Student: The target is Gll3466 protein, from the Terrabacteria group.

Its sequence: MASPDENKAVVRRFYEEAYNQKREAVLDEIISPDYLDKGHNPPGQGIEGARQDLKGILAAFEPVHFAIEQLIAEGDTVAVRWTGSGVQVGEFGGMPATGQPVEFSGMSFYRLADGKLVETRNAVNL

The starting nanobody, numbered sequentially along the chain: EVQLVESGGGVVQPGGSLRLSCVASRITVSNNTMAWYRQTPGNQRDWLATIIKSGQTNYADSVKGRFTVSRDNAKNTVYLQMNSLRPEDTALYYCRDLTDNYWGQGTLVTVSS

All structures and binding outcomes here are computational predictions, and none has been measured.

Binder Thr33, in CDR1, hydrogen-bonds to the backbone of target Glu62 and rests against Pro63. If we introduce T33F, should we expect the binder to improve?

Tutor: No, expect a decline. No reliable bound arrangement emerges. Phenylalanine is much bulkier and lacks threonine's hydroxyl, and either difference could matter.

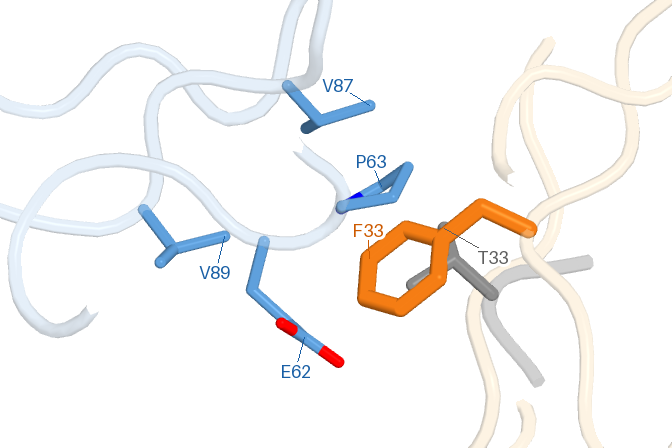
T33F, with the old side chain gray, the new one orange, and target Glu62, Pro63, Val87 and Val89 blue. Each close-up shows one of several predicted models, with close polar atoms joined by dashes; the text counts only contacts that most of the models share.

Student: Binder Leu98, in CDR3, lies against target Pro63 and Pro101. Does the L98P variant show enhanced affinity over the reference, our best design so far?

Tutor: No, predicted affinity is diminished, and the binder's placement becomes uncertain. Proline has less reach and constrains the backbone, which may pull the loop away from those prolines.

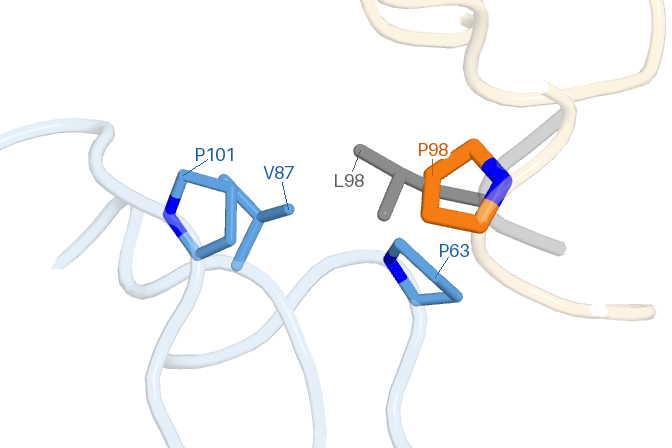
L98P laid onto the reference pose, beside target Pro63, Val87 and Pro101.

Student: Does binding get worse or better with L98F, replacing that same leucine?

Tutor: Most likely neither, by prediction. Phenylalanine keeps target Pro63 and Pro101 and also reaches Gly86 and Val87. The site seems to accept a larger hydrophobic group without rewarding it, so leucine stays.

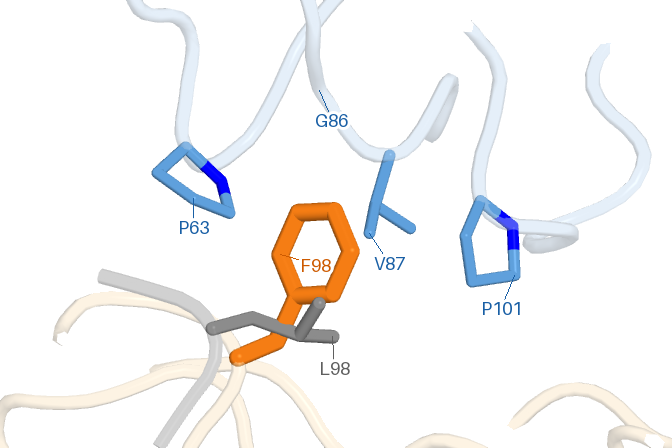
L98F with target Pro63, Gly86, Val87 and Pro101.

Student: Binder Ile52, in CDR2, sits against Val89 in a target loop. Gain, loss or no change from I52H?

Tutor: A predicted loss, with no dependable docking. Histidine's broad ring may fit poorly where the branched isoleucine sits.

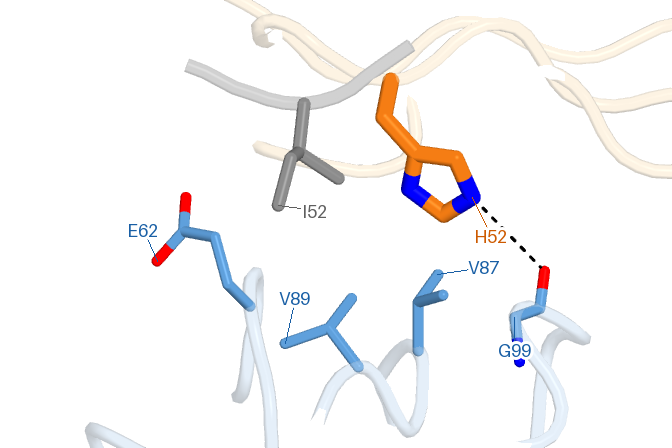
I52H with target Glu62, Val87, Val89 and Gly99.

Student: Back at binder Thr33, with its bond to the target's Glu62 backbone, does T33I improve on the reference?

Tutor: No, predicted binding declines, and the complex is unresolved. Isoleucine branches like threonine but has no hydroxyl, which suggests that the hydrogen bond matters.

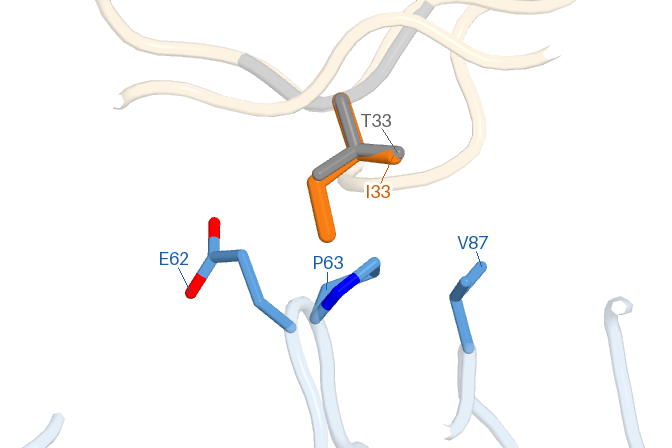
T33I laid onto the reference pose, beside target Glu62, Pro63 and Val87.

Student: If the reference acquires T33R at that spot by target Glu62, which direction does binding move?

Tutor: Downward, most likely, as the model finds no convincing fit. Arginine can pair with glutamate, but it is probably too long to replace a close bond to the backbone.

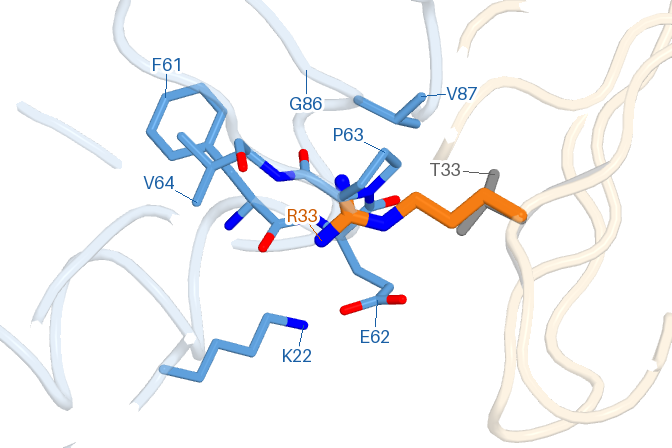
T33R laid onto the reference pose, with target residues including Lys22, Glu62, Pro63 and Val87.

Student: If we introduce I52F, where binder isoleucine meets target Val89, should we expect improvement?

Tutor: No, expect a decline, without a trustworthy placement. Both a polar and a nonpolar ring fare badly here, pointing to limited room.

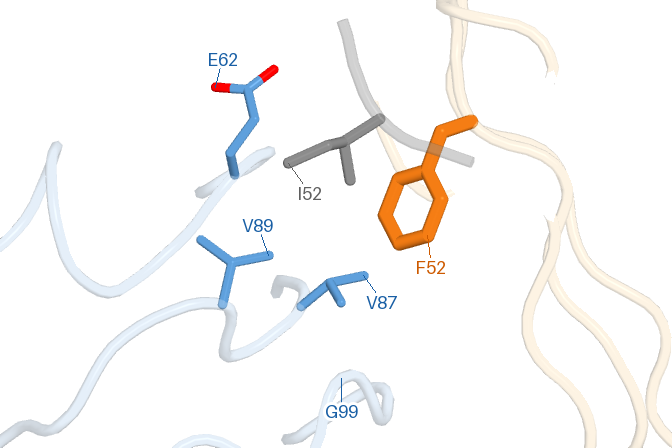
I52F with target Glu62, Val87, Val89 and Gly99.

Student: Binder Lys53, in CDR2, only grazes target Glu62. Does K53A enhance affinity?

Tutor: No, computed affinity is diminished, and the docking is uncertain. So faint a contact hardly explains this, though the positive charge may help near the glutamate.

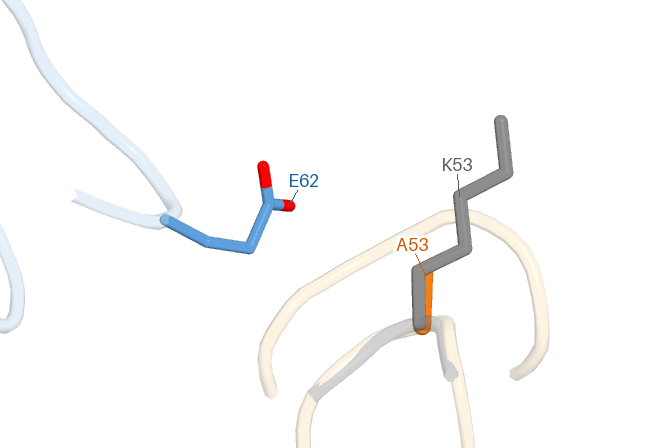
K53A laid onto the reference pose, beside target Glu62.

Student: Binder Asn58, also in CDR2, leans on target Gly99. Is binding worse or better with N58G?

Tutor: Worse, most likely, with no settled complex predicted. Glycine removes the contacting side chain and may loosen the binder's backbone.

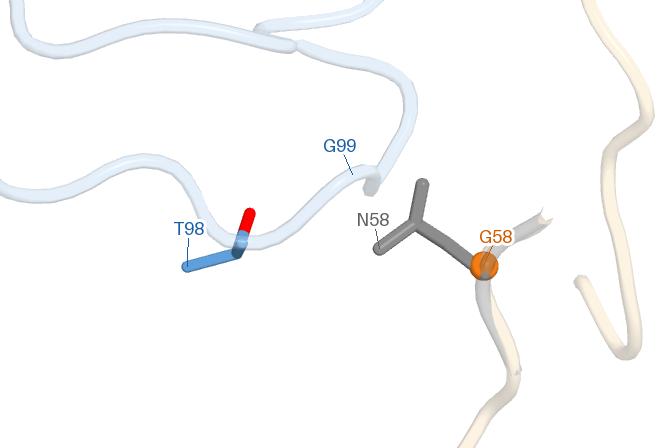
N58G laid onto the reference pose, beside target Thr98 and Gly99.

Student: Binder Thr50, in CDR2, lightly brushes target Val87, Gly99 and Pro101. Gain, loss or no change from T50S?

Tutor: A computed loss, and the binding position is unclear. Serine keeps the hydroxyl but drops a methyl group, perhaps leaving a gap.

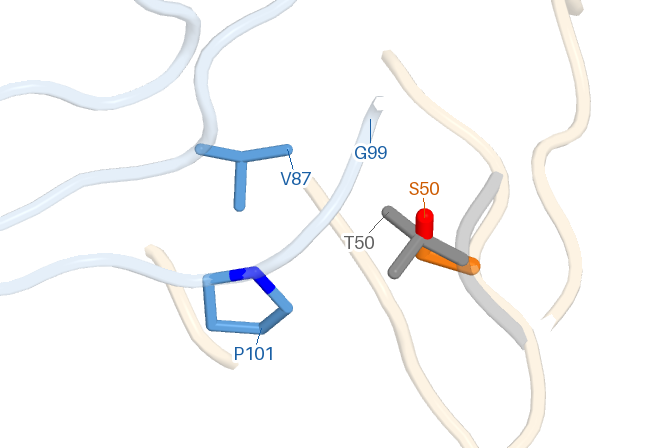
T50S laid onto the reference pose, beside target Val87, Gly99 and Pro101.

Student: Compared with the reference, where binder Asn58 meets target Gly99, does N58T improve binding?

Tutor: No, predicted binding declines, with no credible arrangement. Threonine branches close to the backbone and may not extend far enough toward the target.

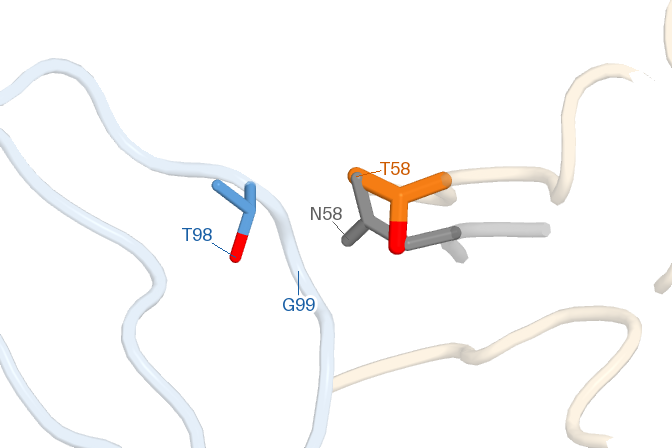
N58T with target Thr98 and Gly99.

Student: Suppose T50Q replaces the binder threonine that skims target Val87, Gly99 and Pro101. Which way does binding move?

Tutor: Downward, most likely; the model cannot place the binder firmly. Glutamine's longer polar arm may crowd this largely nonpolar patch.

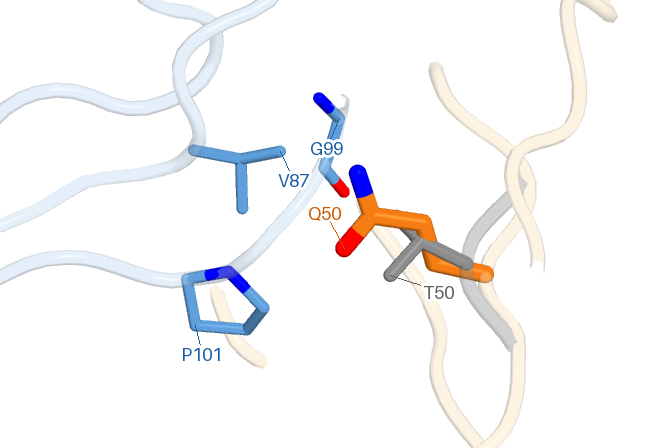
T50Q laid onto the reference pose, beside target Val87, Gly99 and Pro101.

Student: If we introduce T50H against the same patch, should we expect improvement?

Tutor: No, expect a decline, again without a reliable complex. Smaller and larger replacements both lose, so threonine's size and shape seem well matched despite its light contacts.

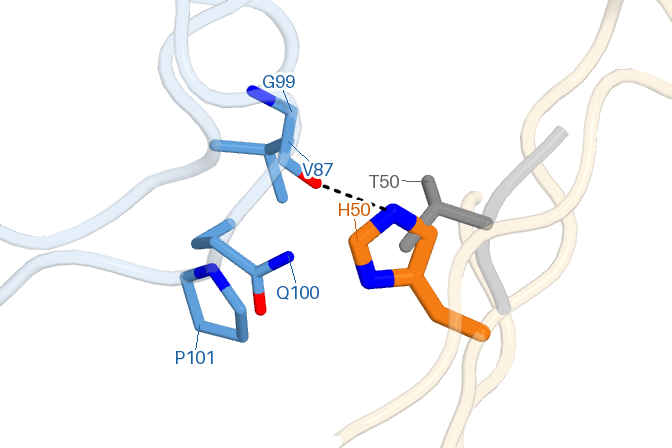
T50H with target Val87, Gly99, Gln100 and Pro101.

Student: Does T33V, at the binder threonine touching target Glu62 and Pro63, enhance affinity?

Tutor: No, modelled affinity is diminished, and no clear docking remains. Valine nearly matches threonine's shape, with a methyl in place of the hydroxyl. That makes the lost hydrogen bond the likeliest cause, consistent with the other substitutions here.

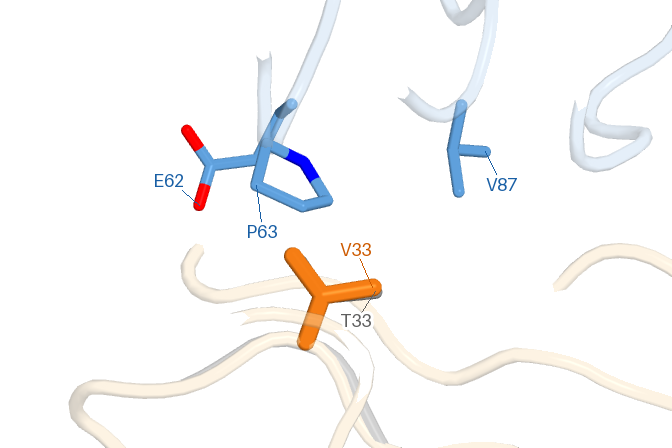
T33V laid onto the reference pose, beside target Glu62, Pro63 and Val87.

Student: Is binding worse or better with N58L, replacing the binder asparagine against target Gly99?

Tutor: Better, most likely, by prediction, and this variant becomes the reference. Binder Leu58 contacts target Val89 and Ala97. The interface also shifts: the binder's framework Trp47 gains a hydrogen bond to the target's Gly99 backbone and leaves Pro101, while binder Thr33 and Leu98 both leave Pro63. Leucine probably offers the nonpolar reach to the target loop that asparagine, glycine and threonine lack.

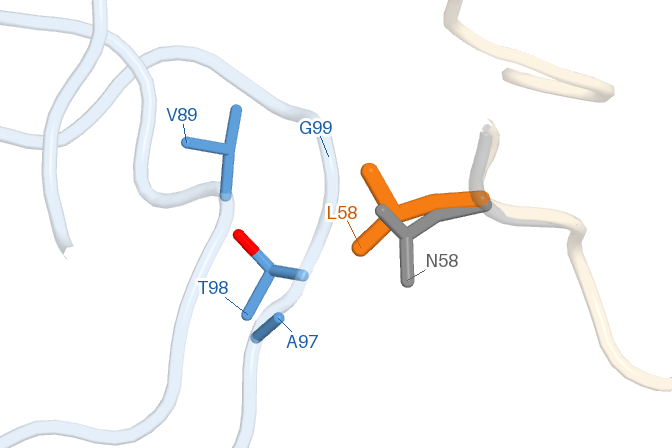
N58L, the old binder laid onto the new pose, with target Val89, Ala97, Thr98 and Gly99.

Student: Binder Leu98 now rests on target Val87 and Pro101. Gain, loss or no change from L98V?

Tutor: A large predicted loss, with no dependable complex, so leucine stays. Valine is hydrophobic but shorter. Taken with proline's decline and phenylalanine's tie on the earlier reference, this suggests that the position needs at least leucine's length.

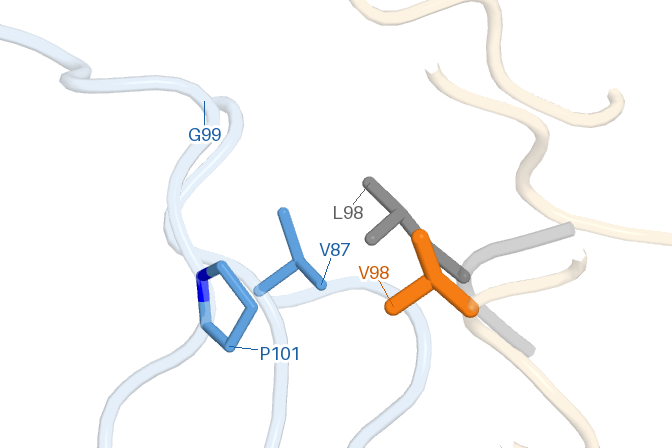
L98V with target Val87, Gly99 and Pro101.

Student: Binder Gln56, in CDR2, hydrogen-bonds to the backbone of target Val89. Does Q56R improve on the reference?

Tutor: Yes, predicted binding improves, and Q56R joins N58L in the reference. Arginine keeps that backbone bond. The backbone of binder Lys53 gains a hydrogen bond to target Glu62, while binder Leu58 loses touch with Ala97. Extra positive charge near the glutamate may help, but arginine's own contacts do not explain the gain.

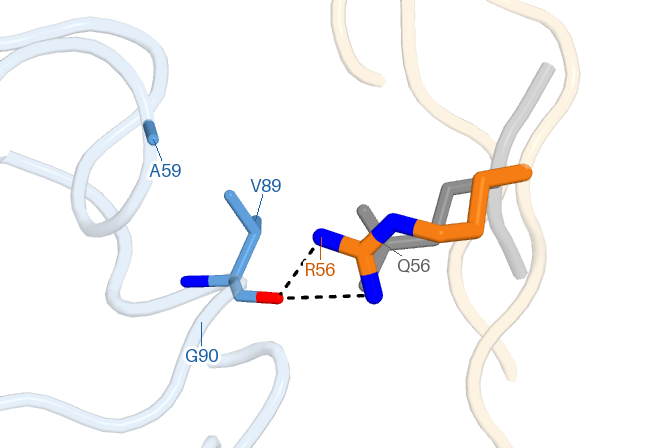
Q56R with target Ala59, Val89 and Gly90.

Student: Binder Ile52 now lies against target Glu62 as well as Val89. If the reference acquires I52T, which direction does binding move?

Tutor: Upward, most likely, in the model, so it is kept. Threonine retains both contacts and adds a hydrogen bond to target Glu62. The backbone of binder Ser54 also bonds to that glutamate, while binder Thr33 settles against target Val87 and binder Thr50 against Gly99. A small branched side chain probably fits where the rings do not, with its hydroxyl serving the carboxylate.

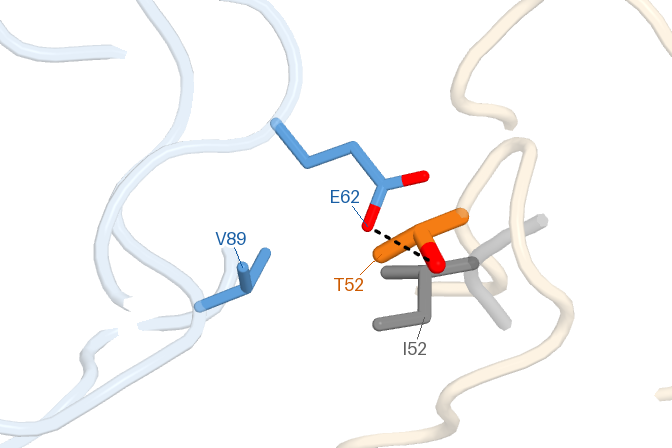
I52T with target Glu62 and Val89.

Student: Which design comes out best overall?

Tutor: The one combining N58L, Q56R and I52T. It is predicted to bind far better than the start, although confidence in its interface is only moderate.

Its sequence: EVQLVESGGGVVQPGGSLRLSCVASRITVSNNTMAWYRQTPGNQRDWLATITKSGRTLYADSVKGRFTVSRDNAKNTVYLQMNSLRPEDTALYYCRDLTDNYWGQGTLVTVSS

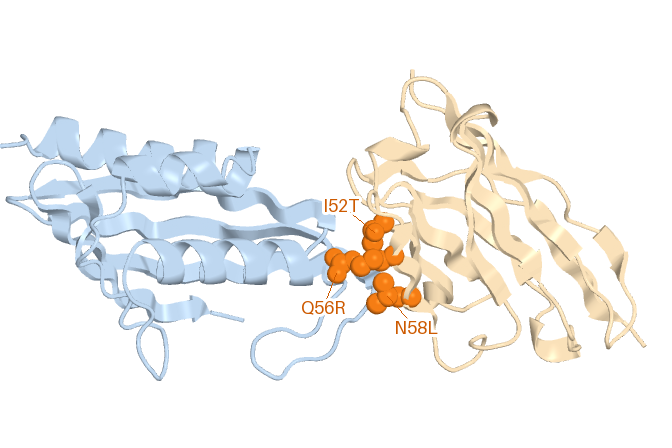
The whole final complex, with the target pale blue, the binder pale orange, and side chains that differ from the start as orange spheres.

Student: What does this target want from a binder?

Tutor: The predictions favor surrounding Glu62, on a target strand, with hydrogen-bond donors. Binder Thr33 bonds to its backbone, and Thr52, Ser54 and the backbone of Lys53 also bond to this residue. In the final model, binder Arg56 forms a salt bridge with it, bonds to the backbone of the target's helical Ala59, and lies against Val89.

Next to that polar cluster, they favor nonpolar side chains with enough reach: leucine at binder position 58 against target Val89, and leucine at 98, or phenylalanine on the starting design, against Val87 and Pro101. Binder Trp47 and Thr50 hold the target's Gly99 through packing and bonds to its backbone, and binder Thr99 covers Pro63.

On the binder, the predictions argue against losing the hydroxyl at 33, resizing Thr50, placing rings at 52, trimming Lys53 to alanine, or using short side chains at 58 and 98. Those variants lack reliable structures, so the reasons remain inferences.